Scientist: Which surface does this antibody Fv cover on its target, a ribosome-associated protein from the Terrabacteria group?

The target sequence is: MKDVRIETEYIKLGQFLKWVGIADTGAESKELITESKVKVNGQVELRRGKKLRKGDIIELGGNKYRIVD

The starting design is: VH: EVQLVESGAEVKKPGSSVKVSCKASGGTSGFAGISWVRQAPGQGLEWMGRINVVFQITRYAQKFQGRVTITADESTSTAYMELSSLRSEDTAVYYCARAVFLSLPSAKIYWGQGTTVTVSS VL: QSALTQPASVSGSLGQSVTISCTGTSSNIGRGDDVSWYQQHPGKAPNLMIYDTTRASGVSNRFSGSKSGNTASLTISGLQAEDEADYYCSSYTSNHLLVFGGGTKLTVL

Predicted complex (target, then binder):
Amino acid sequence: MKDVRIETEYIKLGQFLKWVGIADTGAESKELITESKVKVNGQVELRRGKKLRKGDIIELGGNKYRIVD
Amino acid sequence: EVQLVESGAEVKKPGSSVKVSCKASGGTSGFAGISWVRQAPGQGLEWMGRINVVFQITRYAQKFQGRVTITADESTSTAYMELSSLRSEDTAVYYCARAVFLSLPSAKIYWGQGTTVTVSS
Amino acid sequence: QSALTQPASVSGSLGQSVTISCTGTSSNIGRGDDVSWYQQHPGKAPNLMIYDTTRASGVSNRFSGSKSGNTASLTISGLQAEDEADYYCSSYTSNHLLVFGGGTKLTVL
């Protein structure tokens, strides 16, 4: 589990993938999300605009991230 | 600070293969994506491909499909580009590169120092 | 033949402005995805100047990017001698492949 600090109320899932270095572009973020590569709080998330807040857990491949403030 | 260090220059014969490494260090982002770009003497930039290590997704430019293999070892933060069936026109400087978003939407790209590969008979 | 068309060369005088064009198709720039601009001095790796229409970290506000339809543009104002370099644009295709323009040599007079 890796803690990811955000300075805002939330970060959108598509922005999160770029922020943590998993995606280089918006197109790559969209591809990963729409192809069911991402889970939020245990559920596959298909929305780039899903707002992530403190305490949310994101799963990408074999990695888990927790949003912290 | 993110830093990319490539392996040293190589001199190769036609028909052989070359494998260039790119070791990433520094930064707080995970090691997920590395792109490879080459530039022949006096020529423009040519994108070869990219790997997303987390999802094992590799993309290759059509020109190199079948001759290039891009891999990575996440445990050592090292990416590799192997180009086979070398020809004289493959003589070039080979760069690895990584995009980092320091504040959205502002990006920075870190480049390796470049690896000169010379293919001569 | 590059998938993105740039003029081979452009020139401008010190202190003036110059614009470098990058024309693609509906399958790349026209998709509305990211277009980037790079500066390269001889013997050095490229340097990102513009990511889509936003200046890269640390890049002077003399550099600006725009795009419309199938064309992206890089504008450099207040030309300085150090701006003399090669400039490349890049864009993504629908298959997530990157393509570069052929490059533009900027000469500062």

Colleague: It covers two helices, their connecting loop and nearby strands. The structures, like every gain, loss and neutral effect, are computed estimates rather than measurements. Numbering runs sequentially along each chain. Binder residues carry HC or LC, for heavy or light chain, and all others are the target's.

Scientist: What does the first trial, HC L102F with LC Y92Q, do?

Colleague: It is predicted to destabilize the complex relative to the baseline, our best design so far. Originally HC Leu102 grazes Trp19 and LC Tyr92 rests on Thr25. The variant cannot be placed reliably, so contacts don't explain the loss.

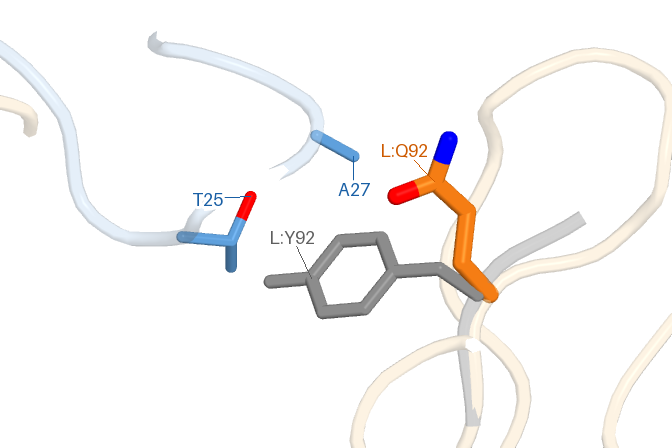
LC Y92Q laid onto the earlier pose near Thr25 and Ala27, with the old side chain gray, the new orange and target residues blue. Here and below, any dashes link polar atoms that lie close in one sampled model; only those that persist from model to model count as bonds in the text.

Scientist: What about HC L104W?

Colleague: The predicted effect is neutral, so the baseline stays. Leucine touches Gln15, and the larger tryptophan also reaches Ile6, Ile11 and Trp19. However, HC Arg50 loses its salt bridge to Glu28, perhaps offsetting the extra packing.

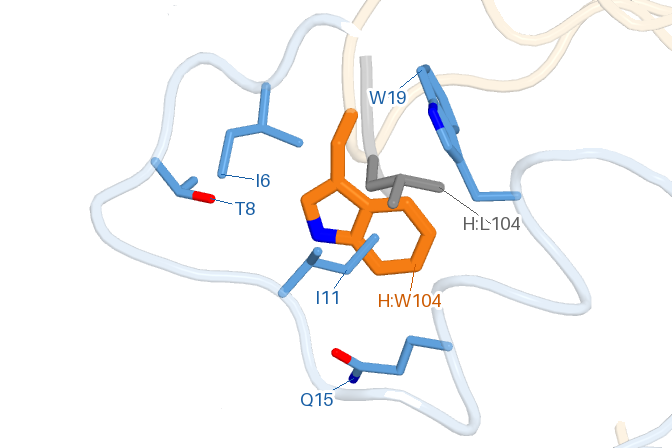
HC L104W near Ile6, Ile11, Gln15 and Trp19, with the old binder laid onto the new pose.

Scientist: And HC R50E with HC N52R?

Colleague: The calculation disfavors them. In the baseline, HC Arg50 pairs with Glu28, while HC Asn52 hydrogen-bonds to Glu28 and the Ile22 backbone. No dependable pose emerges, but Asp24 and Glu28 might repel the new glutamate.

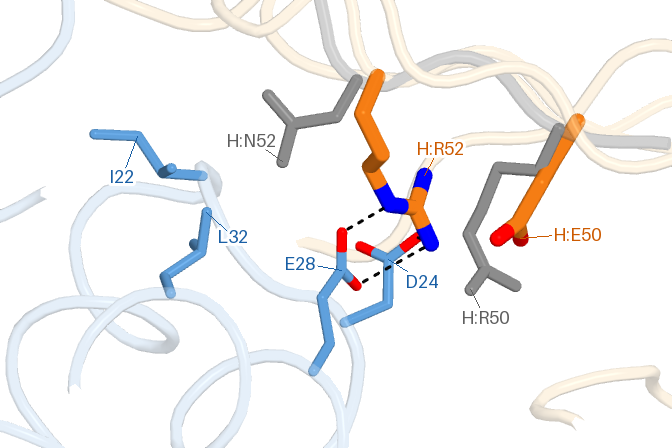
HC R50E and N52R near Ile22, Asp24, Glu28 and Leu32.

Scientist: How do HC S29Y and HC A99R fare?

Colleague: The modelled interface improves, and both enter the baseline. Where serine only skims the target, HC Tyr29 lies against Val4 and Trp19, hydrogen-bonding to the latter. HC Arg99 keeps alanine's contact with Asp24, adding a salt bridge to it and hydrogen bonds to the Ala23 and Asp24 backbone. Either edit could be responsible.

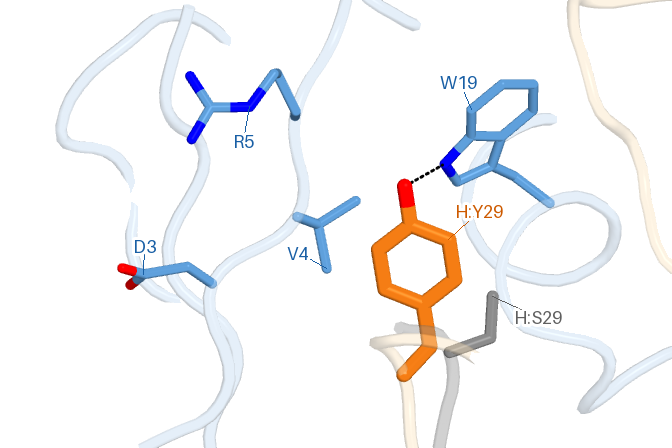
HC S29Y near Val4 and Trp19, with the old binder laid onto the new pose.

Scientist: What follows from HC G30A with LC Y92F?

Colleague: Little predicted change, so neither stays. HC Ala30 lacks glycine's faint contact with Lys2. LC Phe92 still covers Asp24 and Thr25 without tyrosine's hydrogen bond to Asp24, suggesting the hydroxyl is dispensable here.

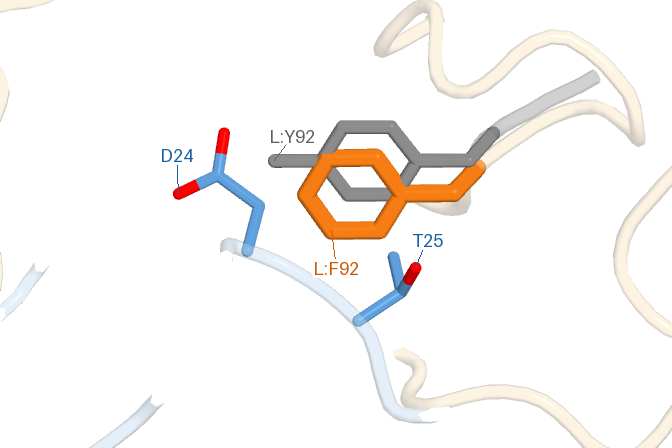
LC Y92F beside Asp24 and Thr25.

Scientist: And HC F101W with LC H96N?

Colleague: The calculation puts them level with the baseline, which stands. HC Trp101 keeps phenylalanine's packing against Lys18 and Trp19 and adds a hydrogen bond to the Lys18 backbone. LC Asn96 retains histidine's bond to Glu31 but leaves Ala27 and Glu28. These changes may cancel.

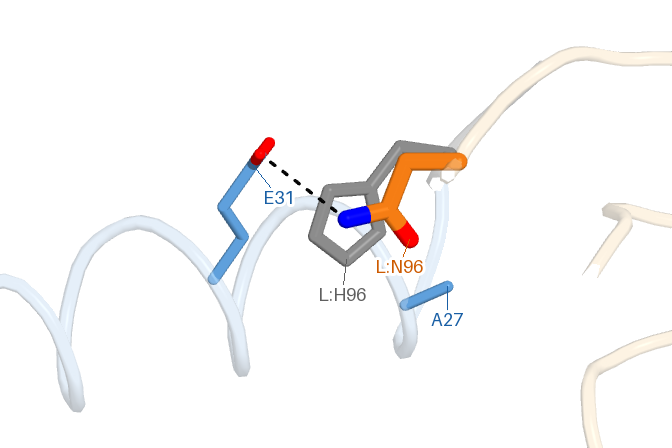
LC H96N near Ala27 and Glu31, with the old binder laid onto the new pose.

Scientist: What about HC Y29R with LC Y92T?

Colleague: This trial is also predicted to be neutral and is set aside. HC Arg29 trades Val4 for Val20 and bonds to the Trp19 backbone. LC Thr92 loses Asp24 and only brushes Thr25, though LC Asp34 now meets Thr25, possibly compensating.

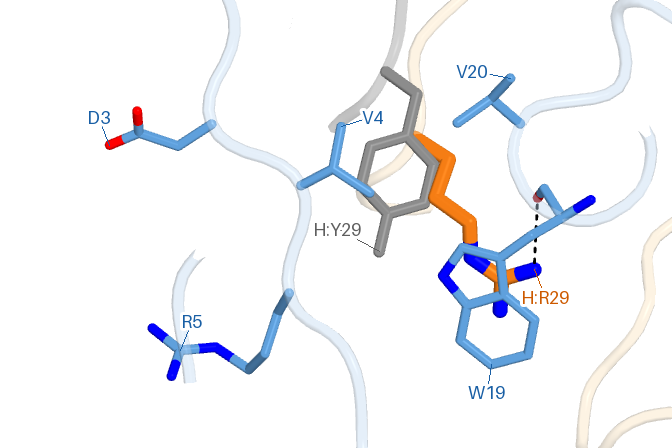
HC Y29R near Val4, Trp19 and Val20.

Scientist: Suppose HC F101W comes with LC H96Y?

Colleague: The modelled interface holds steady, and the baseline remains. HC Trp101 again covers Lys18 and Trp19. LC Tyr96 lies against Ala27 and Glu31 without histidine's hydrogen bond, so that bond seems replaceable.

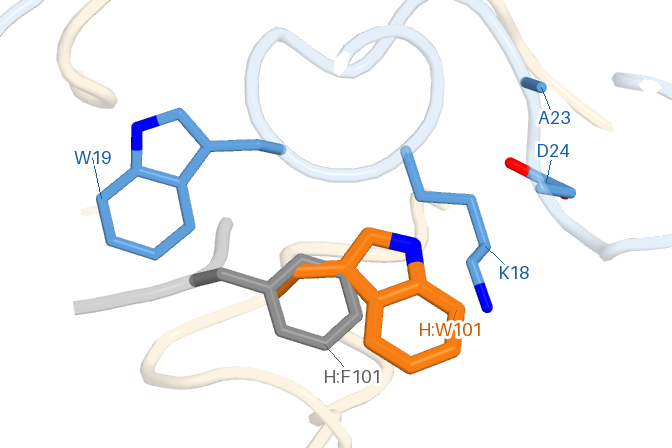
HC F101W near Lys18, Trp19, Ala23 and Asp24.

Scientist: How about HC G30R with HC L104G?

Colleague: That is a predicted loss. HC Arg30 gains a hydrogen bond to Tyr65, but HC Gly104 gives up leucine's packing against Ile11 and Trp19. Uncovering that hydrophobic patch is a plausible cause, though the edits aren't separated.

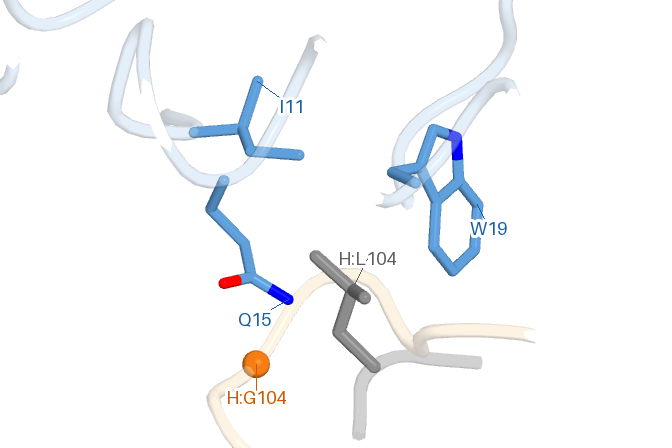
HC L104G near Ile11, Gln15 and Trp19.

Scientist: What does HC R50M do alone?

Colleague: It is predicted to destabilize the complex greatly. The baseline arginine forms salt bridges with both Asp24 and Glu28, which uncharged methionine cannot do. The variant's pose is uncertain, but both replacements tried here point to a need for positive charge.

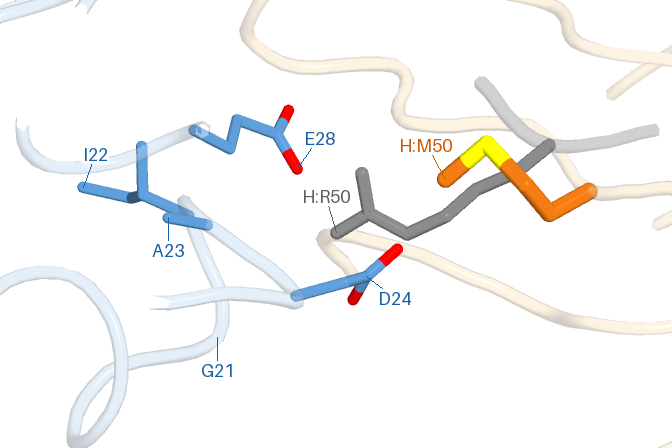
HC R50M near Ile22, Asp24 and Glu28.

Scientist: And HC A32S, HC F55I and LC Y92L together?

Colleague: The modelled interface deteriorates. HC Ser32 gains a bond to the Gly21 backbone, but LC Leu92 loses Asp24. HC Phe55 spans Ile22, Leu32, Lys37, Leu60 and Gly61, whereas isoleucine reaches only Glu28 and Leu32. It may be too small for this largely nonpolar patch.

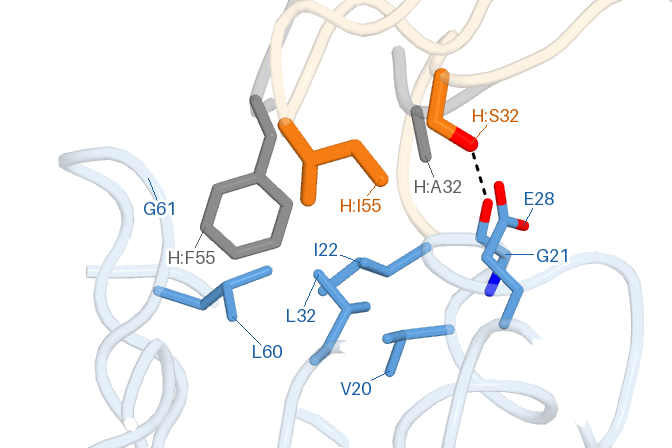
HC F55I and A32S near Gly21, Ile22, Leu32 and Leu60.

Scientist: What of HC Y29N, R99A and F101W?

Colleague: They are disfavored by the calculation. HC Asn29 bonds to the Trp19 backbone but loses tyrosine's packing against Val4 and Trp19. HC Ala99 loses arginine's salt bridge and hydrogen bonds. A new bond from HC Trp101 to the Asp24 backbone apparently cannot compensate.

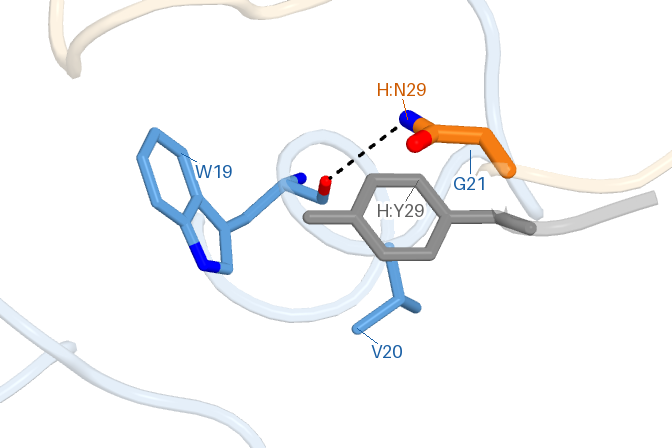
HC Y29N near Trp19, Val20 and Gly21, with the old binder laid onto the new pose.

Scientist: And HC R99A with LC H96G?

Colleague: Another predicted loss. HC Ala99 scarcely reaches Asp24, and LC Gly96 abandons Ala27, Glu28 and Glu31. Both truncations remove contacts, so either may contribute.

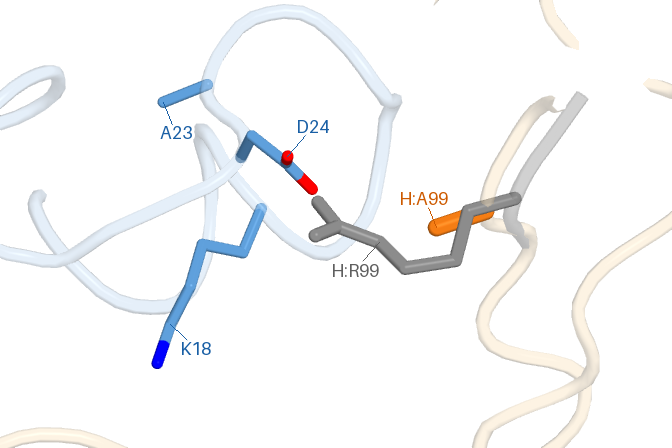
HC R99A near Lys18, Ala23 and Asp24.

Scientist: What happens with HC A32N?

Colleague: It is predicted to stabilize the complex and joins the baseline. Alanine simply rests on Gly21, while asparagine hydrogen-bonds to the Val20 backbone and lies against Ile22. This lone edit earns the credit, probably because its amide reaches an exposed backbone group.

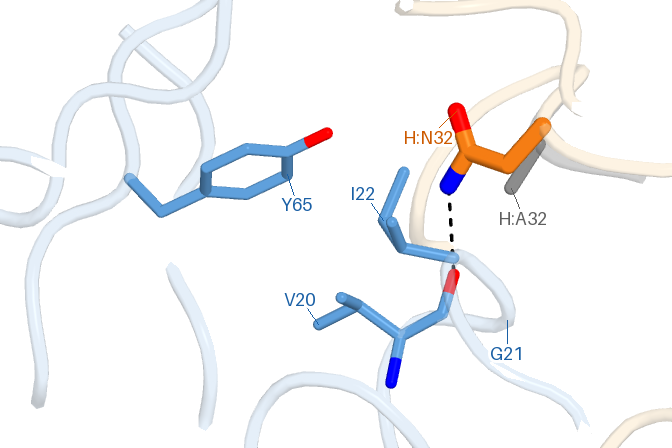
HC A32N near Val20, Gly21 and Ile22.

Scientist: How do HC T28R, HC L102D and LC H96L fare?

Colleague: They give a predicted gain, and all are carried forward. HC Arg28 leans on Trp19, where threonine had no lasting contact. LC Leu96 swaps a hydrogen bond for packing across Ala27, Glu28 and Glu31. HC Asp102, like leucine, hardly engages Trp19. HC Arg99 loses its salt bridge and its Ala23 bond, so the contacts are mixed, and no single edit can be credited.

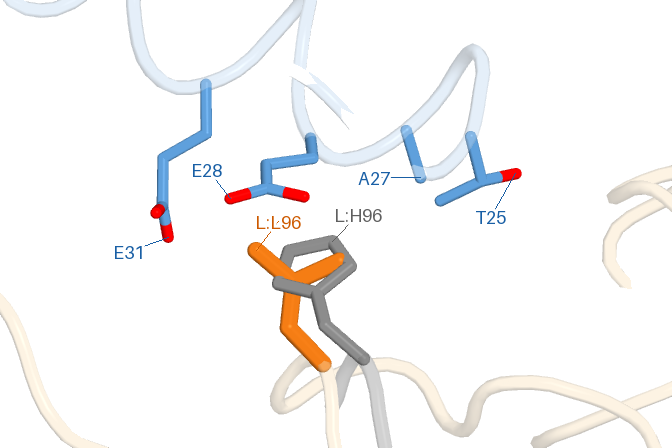
LC H96L near Ala27, Glu28 and Glu31.

Scientist: What about HC N52L?

Colleague: The calculation is indifferent, so asparagine stays. Leucine replaces hydrogen bonds to Ile22 and Glu28 with packing against Glu28 and Leu32, while HC Arg59 gains a salt bridge to Glu28. The exchange seems even.

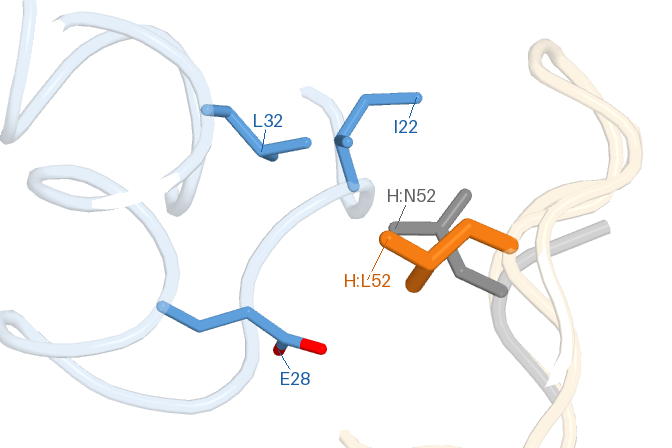
HC N52L near Ile22, Glu28 and Leu32.

Scientist: And HC R99I, F101W and S103T?

Colleague: The modelled interface deteriorates sharply. HC Ile99 touches Asp24 but lacks arginine's bond to its backbone, while the other edited positions keep their contacts. Hydrogen bonds from LC Tyr51 to Lys18 and LC Tyr92 to Asp24 also vanish. Since HC F101W appears in neutral trials, losing arginine is the likelier cause, though unproven.

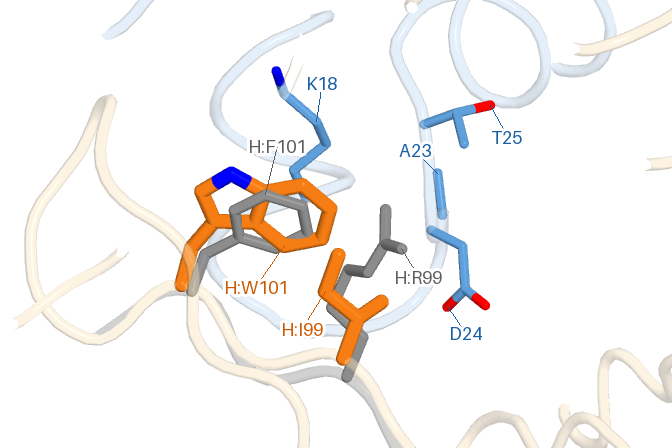
HC F101W and R99I near Lys18, Ala23, Asp24 and Thr25.

Scientist: What do HC V54W, LC D33E and LC Y92F give?

Colleague: A large predicted loss, despite LC Glu33 gaining a salt bridge to Arg48. HC Trp54 keeps Ile22 but exchanges Leu60 for Tyr65, HC Asn32 loses Ile22, and LC Phe92 loses Asp24. LC Y92F was tolerated earlier, so crowding by tryptophan is one possible explanation.

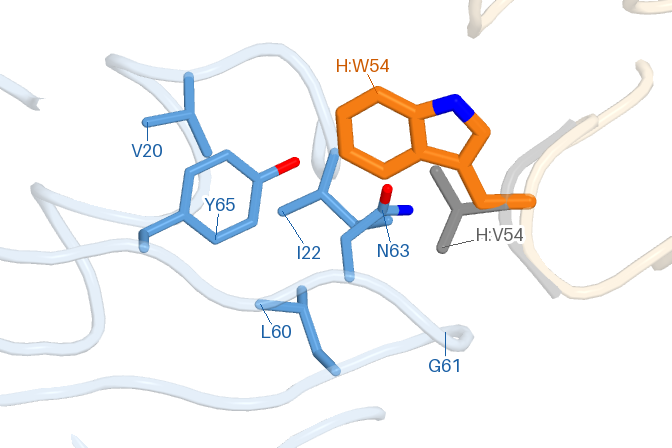
HC V54W near Ile22, Leu60 and Tyr65.

Scientist: Which design is best overall?

Colleague: The one carrying HC T28R, S29Y, A32N, A99R and L102D, plus LC H96L. The calculation strongly favors it over the start, and its interface is confidently predicted.

Its sequence is: VH: EVQLVESGAEVKKPGSSVKVSCKASGGRYGFNGISWVRQAPGQGLEWMGRINVVFQITRYAQKFQGRVTITADESTSTAYMELSSLRSEDTAVYYCARRVFDSLPSAKIYWGQGTTVTVSS VL: QSALTQPASVSGSLGQSVTISCTGTSSNIGRGDDVSWYQQHPGKAPNLMIYDTTRASGVSNRFSGSKSGNTASLTISGLQAEDEADYYCSSYTSNLLLVFGGGTKLTVL

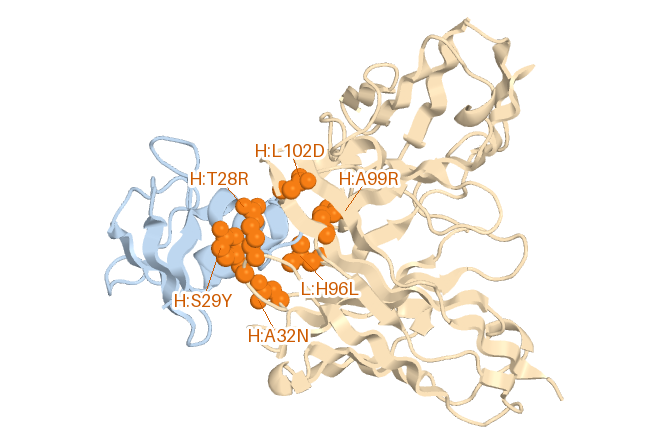
The final complex, with the target pale blue, the binder pale orange and side chains that differ from the start as orange spheres.

Scientist: So what does this target want from a binder?

Colleague: The predictions favor arginines facing its acidic residues: most clearly HC Arg50 at Asp24 and Glu28, and probably HC Arg99, which bonds to the Asp24 backbone. They also favor an amide at HC 32 for the Val20 backbone.

Combined edits suggest surrounding these with packing: long or aromatic side chains at HC 28 and 29 near Trp19 and Val4, compact valine at HC 54, phenylalanine at HC 55, and leucines at HC 104 and LC 96. HC 52, HC 101 and LC 92 appear more tolerant.

The predictions argue against removing either central arginine and, less certainly, against enlarging HC 54, shrinking HC 55 or cutting packing side chains back to glycine. Extra contacts alone do not ensure a predicted gain.